The starting design was a 73-residue minibinder set against a pectinesterase inhibitor domain-containing protein from Lythraceae. All structures and effects here came from computational prediction, and none was measured.

Target: MASPIKSYVPYSIFLIALLLRPSSLTTAADFSSSVCSGTLDPSRCFQVIKTIPGGGQAPSLESLCGTAISFSLSKGNQFHSYVQSLAASASNPKLKQVYSSCAENYDDFIGNLQSAQVMLKRKDYNGVSTMASSSMTEVDTCSDSFKEGSVADPSQLIDKNKYYYTLSLIILRISNKLGGAA

Starting binder: NNADPNSPDGIIRQAMLPILQPQLMAVFIQLKAVRLQMMANKDDKKAMKALKKQFKSLKKQKKVIQKMMRALS

Co-folded model of the target and the binder:
């Protein structure tokens, strides 16, 4: 069981393996505090950033930005399909119209973040910030549609929207730091 | 071939993206302006009809530009 690693060679073999690792290996940094501190809801930001691959850790802030965008696109595509299914199955005409409008908002969320990927490759961090901010607006527009339509939200879509809003906020905060925004 | 930046397609792609990105940003600025105008004119049915038509046209332009940028990336 565990005792052989203590007596045999716990650090000499381990140290040799570490010294023989390629010099291209990079250490990950934890960006969670710098991204989430100072947001209006730091607790939610911390919860959401941990769902991103690496959990807020990455070799660089630019690498984290790329991962956050790609992950948000994957989650966004899944959620867009979910919202479309809500629209297809709703029998209340007002609710059906709200779900259909929300599906369009998430289509725009996806399109904006796809543009953010292109802009990030070109190091246009202000462009990434604009796309992330626009995606936050699309999510809020979906949430506001329930109030504007005076219709109840039986699927808890407004609550689920907070996750996608926060993913976009994380991208916005990362891209603002990359661009040196005040 | 996208893998070869010196191919004819690669040269075109590198030239087109810097043209499309400012156009997309301009469309987003116009969309924001139209949203603000809709908020200011929410009780004017004639103005709102015109603003909604303009908003739909700008959203179409946005989606076309975004599709072109994806195809070139």
């Amino acid at each position: 069981m565990a005792s052989p690693i203590k007596s045999y060679v716990p650090y000499s073999i381990f140290l040799i393996a570490l010294l023989l690792r390629p010099s291209s290996l990079t250490t990950a940094a934890d960006f969670s505090s710098s991204v989430c501190s100072g947001t209006l809801d730091p607790s939610r930001c911390f919860q959401v950033i941990k769902t991103i691959p690496g959990g807020g850790q990455a070799p660089s802030l630019e690498s984290l930005c790329g991962t956050a965008i790609s992950f948000s696109l994957s989650k966004g595509n899944q959620f867009h399909s979910y919202v479309q299914s809500l629209a297809a199955s709703a029998s209340n005409p007002k609710l059906k119209q709200v779900y259909s409008s929300c599906a369009e908002n998430y289509d725009d969320f996806i399109g904006n973040l796809q543009s953010a990927q292109v802009m990030l490759k070109r190091k246009d961090y202000n462009g990434v910030s604009t796309m992330a901010s626009s995606s936050m607006t699309e999510v809020d527009t979906c949430s506001d549609s329930f109030k504007e339509g005076s219709v109840a939200d039986p699927s808890q879509l407004i609550d689920k929207n907070k996750y996608y809003y926060t993913l976009s906020l994380i991208i916005l905060r990362i891209s603002n730091k990359l661009g040196g925004a005040a | 071939n996208n893998a070869d930046p010196n191919s004819p397609d690669g040269i075109i792609r590198q030239a087109m993206l810097p043209i499309l990105q400012p156009q997309l940003m301009a469309v987003f600025i116009q969309l924001k302006a139209v949203r603000l105008q809709m908020m200011a004119n929410k009780d004017d049915k004639k103005a709102m009809k015109a603003l909604k038509k303009q908003f739909k046209s700008l959203k179409k332009q946005k989606k076309v530009i975004q599709k072109m940028m994806r195809a070139l990336s």

Two binder helices lay across a mostly helical patch of the target. On helix 1, P18 and Q21 met target R122, Q21 also reached D124, M25 and F28 covered the area around target T130 and M131, and R35 paired with E138. On helix 2, K59, K62 and K63 faced the target's acidic D107, D108 and E138, while Q66 hydrogen-bonded to target G111, N112 and S115. Binder M69, R70 and S73 rested near target Q114 and V118.

## Step 1: Q14D+R70V

With Q14D+R70V, predicted association was favored over the starting design. On helix 1, Q14 had lacked a steady contact, whereas D14 formed a salt bridge with target R122. On helix 2, V70 gave up the arginine's hydrogen bond to target Q114 but still packed there. Binder L17 and L24 also gained hydrophobic contacts. The new charge pair plausibly helped, though neither change was isolated. Both were carried forward.

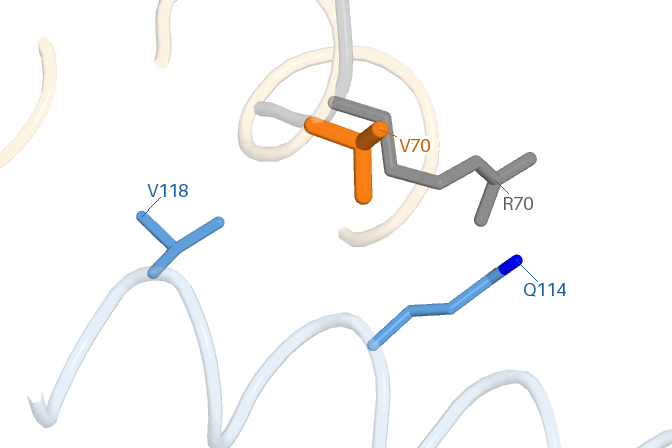
R70V near target Q114 and V118, with the old side chain gray, the new one orange and target residues blue. Only one of the repeated predictions is pictured each time, with dashes for its possible hydrogen bonds; the discussion ignores those that don't recur across predictions.

## Step 2: Q21N

The predicted consequence of Q21N was weakened binding. Asparagine has the same amide on a shorter side chain, and it still hydrogen-bonded to target D124, so the contacts did not explain the loss.

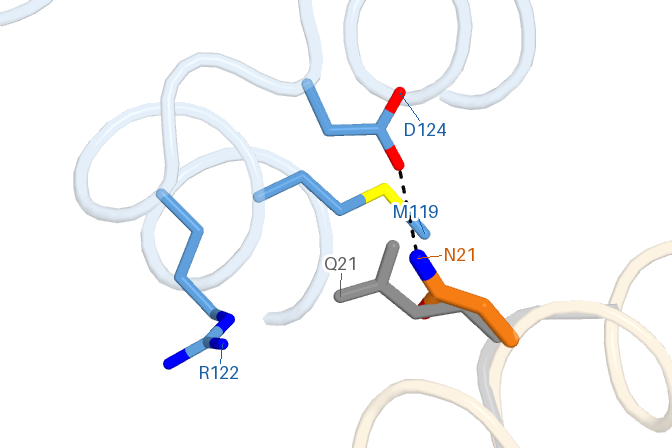
Q21N near target M119, R122 and D124.

## Step 3: D14E+K63V

D14E+K63V made the binder far less sticky in the model, which could no longer place it reliably. D14 had paired with target R122, and K63 with target D107. Glutamate keeps the charge with a longer reach, while valine removes it and suits a helix less well. Either could have been responsible.

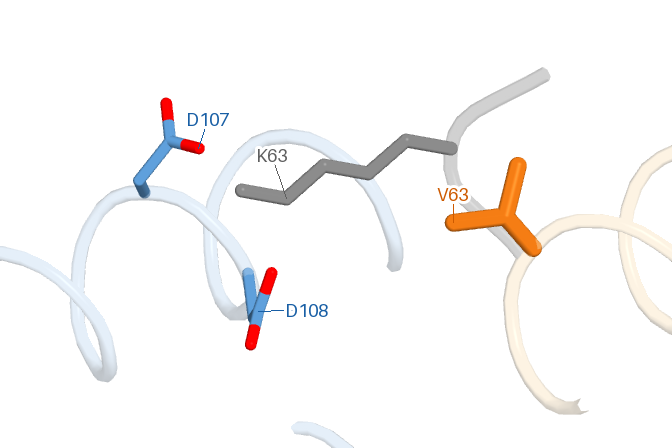
K63V near target D107 and D108.

## Step 4: R13M+M69I

With R13M+M69I, predicted association was strongly disfavored relative to the running best. M13 removed a positive charge near target R122 but made no steady contact. M69 had lain against target M119, whereas the branched I69 touched V118, and binder Q66 lost its hydrogen bond to target S115. Disturbed helix 2 packing may have outweighed any relief from repulsion.

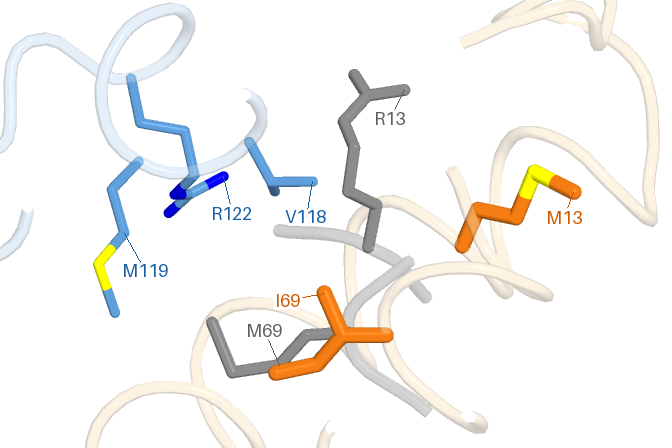
R13M+M69I near target V118, M119 and R122.

## Step 5: Q66N

Q66N weakened computed binding. Glutamine had hydrogen-bonded to both target N112 and S115. The shorter asparagine kept S115 but traded N112 for the backbone of G111, suggesting that glutamine's reach mattered. A new salt bridge from binder K62 to target E138 did not make up the difference.

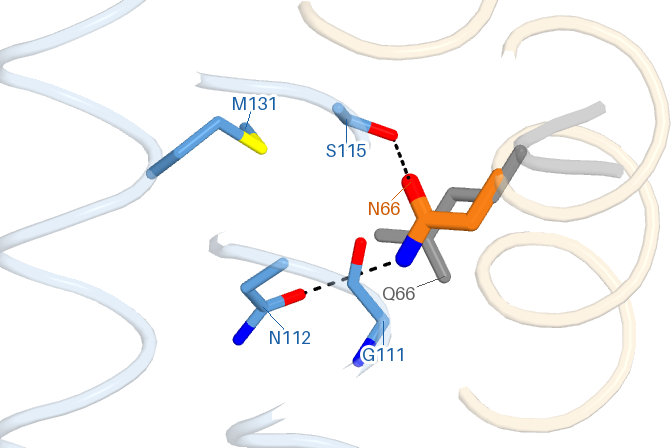
Q66N near target G111, N112, S115 and M131.

## Step 6: P18T

P18T was predicted to render the binder much stickier. Proline had only grazed target R122, while threonine hydrogen-bonded to it, and binder Q21 now packed against the same arginine. A hydroxyl can accept a hydrogen bond from arginine, and removing proline may also have steadied helix 1. P18T joined the running best.

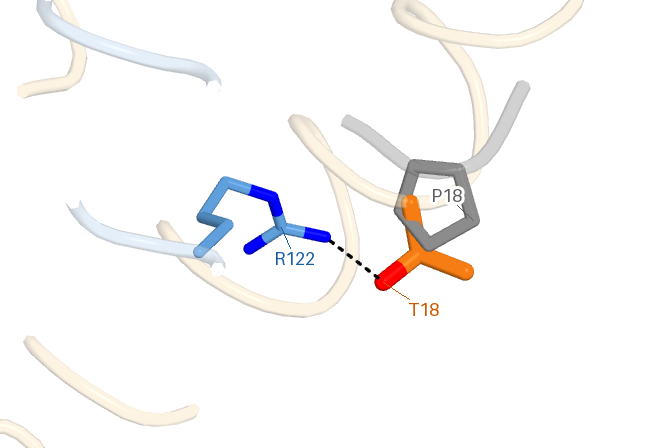
P18T beside target R122.

## Step 7: Q61E+S73A

For Q61E+S73A, modelled association was on par with the running best. Position 61 on helix 2 had no steady target contact either way. At the binder's C-terminus, alanine rested on target V118 as serine had, so the hydroxyl seemed dispensable. Neither change was kept.

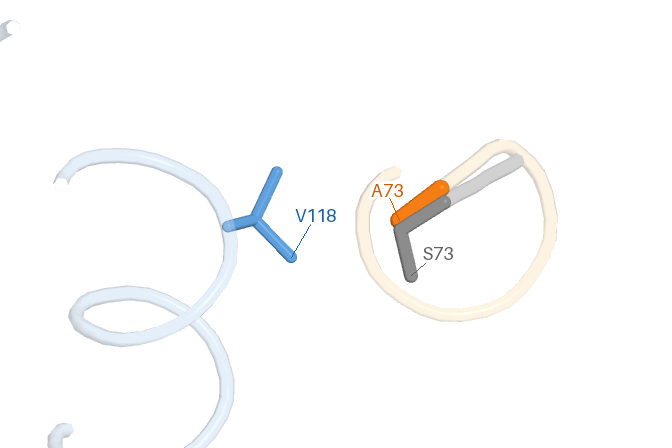
S73A beside target V118.

## Step 8: N6D

The expected consequence of N6D was preserved binding. Neither residue in this binder loop engaged the target, leaving the added charge without a partner. Binder R35 picked up a contact with target T137 to no evident benefit, and the change was not kept.

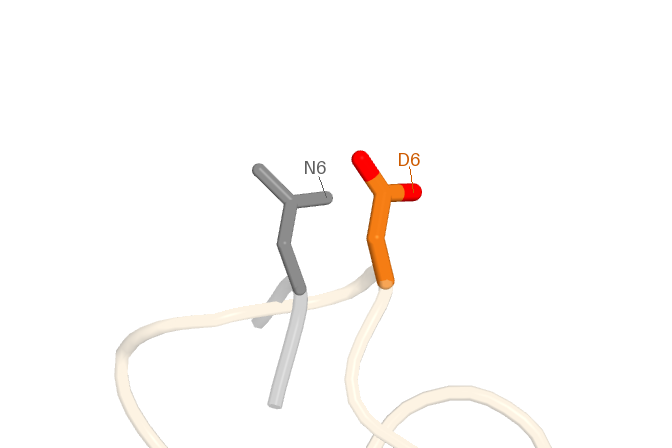
N6D, with no target residue close enough to draw.

## Step 9: M25K

M25K left the binder about as sticky as before in the model. Methionine had covered target G127 and T130, whereas lysine formed a salt bridge with D124. The charge pair may have offset the lost packing, including that of binder L17 and V70. The running best retained M25.

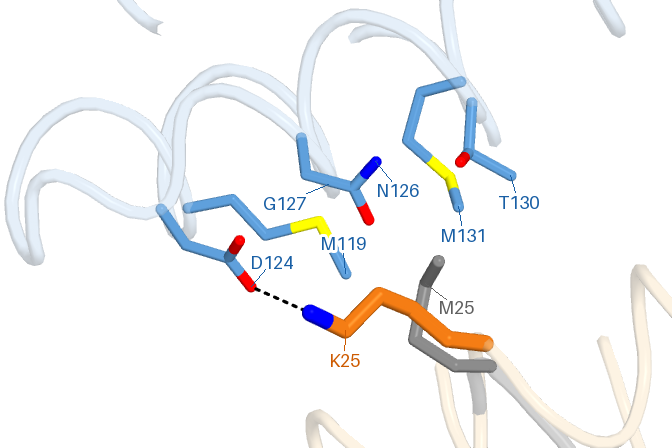
M25K near target D124, G127 and T130.

## Step 10: Q21W+Q66S

With Q21W+Q66S, predicted association was heavily disfavored, and no dependable bound arrangement emerged. Q21 had hydrogen-bonded to target R122 and D124, and Q66 to N112 and S115. Tryptophan may have been too bulky or serine too short, but their effects could not be separated.

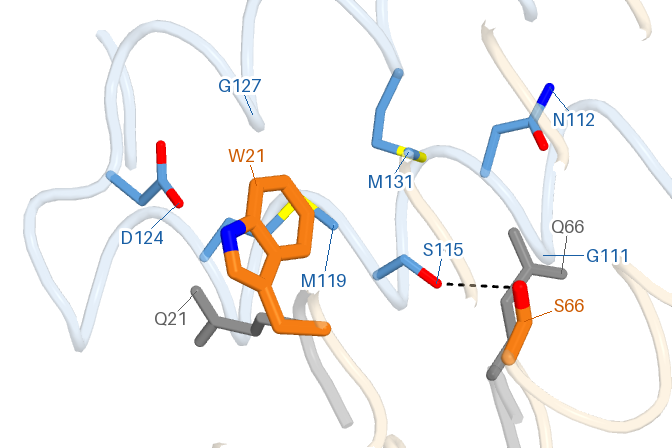
Q21W+Q66S near target N112, S115, M119 and D124.

## Step 11: Q66N

Q66N, now on the binder carrying T18, greatly weakened predicted binding. Asparagine again exchanged target N112 for the G111 backbone while keeping S115. This time it also stopped packing on G111, and binder L17 left target V118. The repeat strengthened the case for glutamine's extra length.

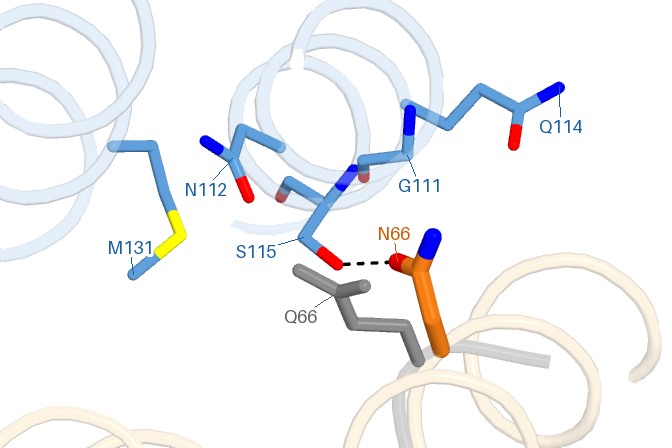
Q66N near target G111, N112, Q114 and S115.

## Step 12: T18D+Q66N

T18D+Q66N rendered the modelled binder far less sticky. D18 replaced threonine's hydrogen bond to target R122 with a salt bridge, but N66 again missed target N112, and binder K63 lost its pairing with target D108. Since Q66N alone had already caused a large drop, this showed only that aspartate did not rescue it.

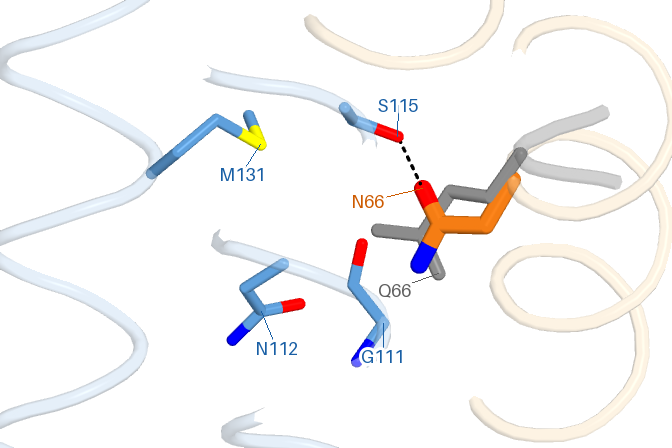
Q66N near target G111, N112, S115 and M131.

## Step 13: Q21E+L24F

For Q21E+L24F, computed association fell far below the running best. E21 formed a salt bridge with target R122 but put a negative charge beside D124, formerly glutamine's hydrogen-bond partner. F24 spread from target M131 onto S115 and M119, while binder L17, M25 and F28 each lost some packing. Repulsion, crowding or both could have caused the drop.

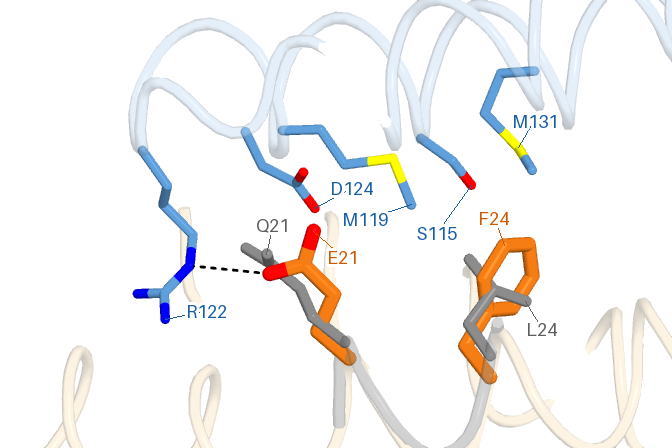
Q21E+L24F near target S115, M119, R122, D124 and M131.

## Step 14: L17Q+F28H

The predicted result of L17Q+F28H was weaker binding. Q17 still touched target R122 but lost V118, and H28 kept target T130 and S134 but lost N112 and M131. Binder Q21 also lost its hold on target R122 and D124. Both changes put polar groups against hydrophobic side chains, a likely cost.

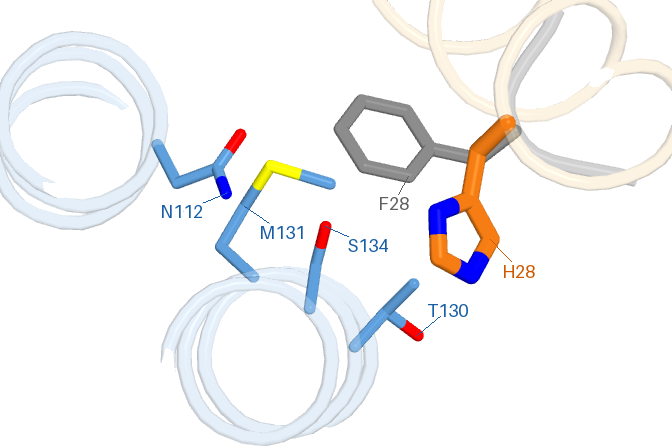
F28H near target N112, T130, M131 and S134.

## Step 15: F28I+R35P

F28I+R35P made the binder less sticky in the prediction. The smaller I28 kept target T130 and M131 but no longer reached N112 or S134. R35 had only brushed target T137 and E138, and proline made no steady contact. Binder K62 also lost its salt bridge to target D108. Reduced coverage or a proline distorting helix 1 could explain the result.

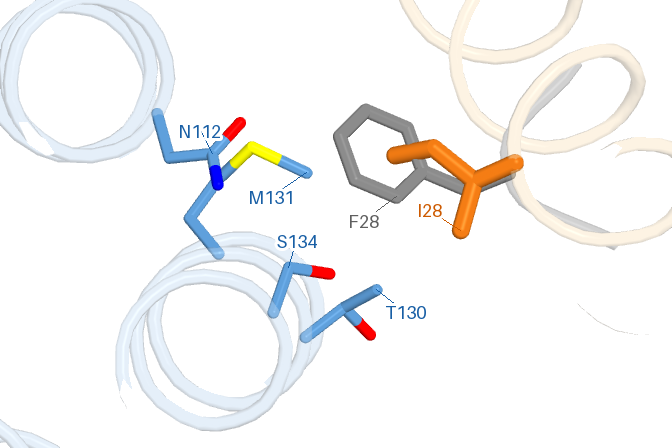
F28I near target N112, T130, M131 and S134.

## The overall best and what the target favored

The best design carried Q14D+P18T+R70V. It had a confidently modelled interface and was predicted to bind far better than the start.

Final binder: NNADPNSPDGIIRDAMLTILQPQLMAVFIQLKAVRLQMMANKDDKKAMKALKKQFKSLKKQKKVIQKMMVALS

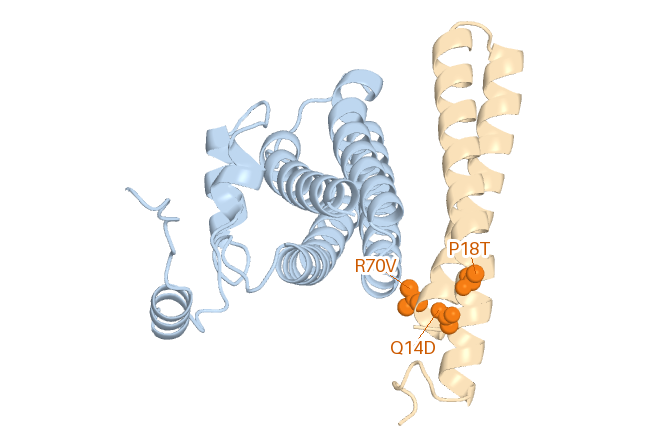
The final complex, with the target pale blue, the binder pale orange and side chains that differ from the start as orange spheres.

The predictions favored surrounding target R122 with complementary binder groups: aspartate at 14, threonine at 18 and a neutral glutamine at 21 that also reached target D124. P18T was the only gain traced to a single change. On helix 2, they favored glutamine at 66, long enough to span target N112 and S115, with lysines at 59, 62 and 63 facing the acidic D107 and D108.

Hydrophobic binder residues completed the interface: L17 on target V118, L24 on M131, the broad F28 ring across N112, T130, M131 and S134, M69 on M119 and V70 on Q114. Evidence for these and the lysines came only from contacts and paired changes. Binder positions 6, 25, 61 and 73 tolerated the substitutions tried.

The clearest thing to avoid was shortening Q21 or Q66. Less certainly, the predictions argued against an acid at 21 beside target D124, polar replacements for L17 and F28, removing the charge at 63, and putting proline into helix 1.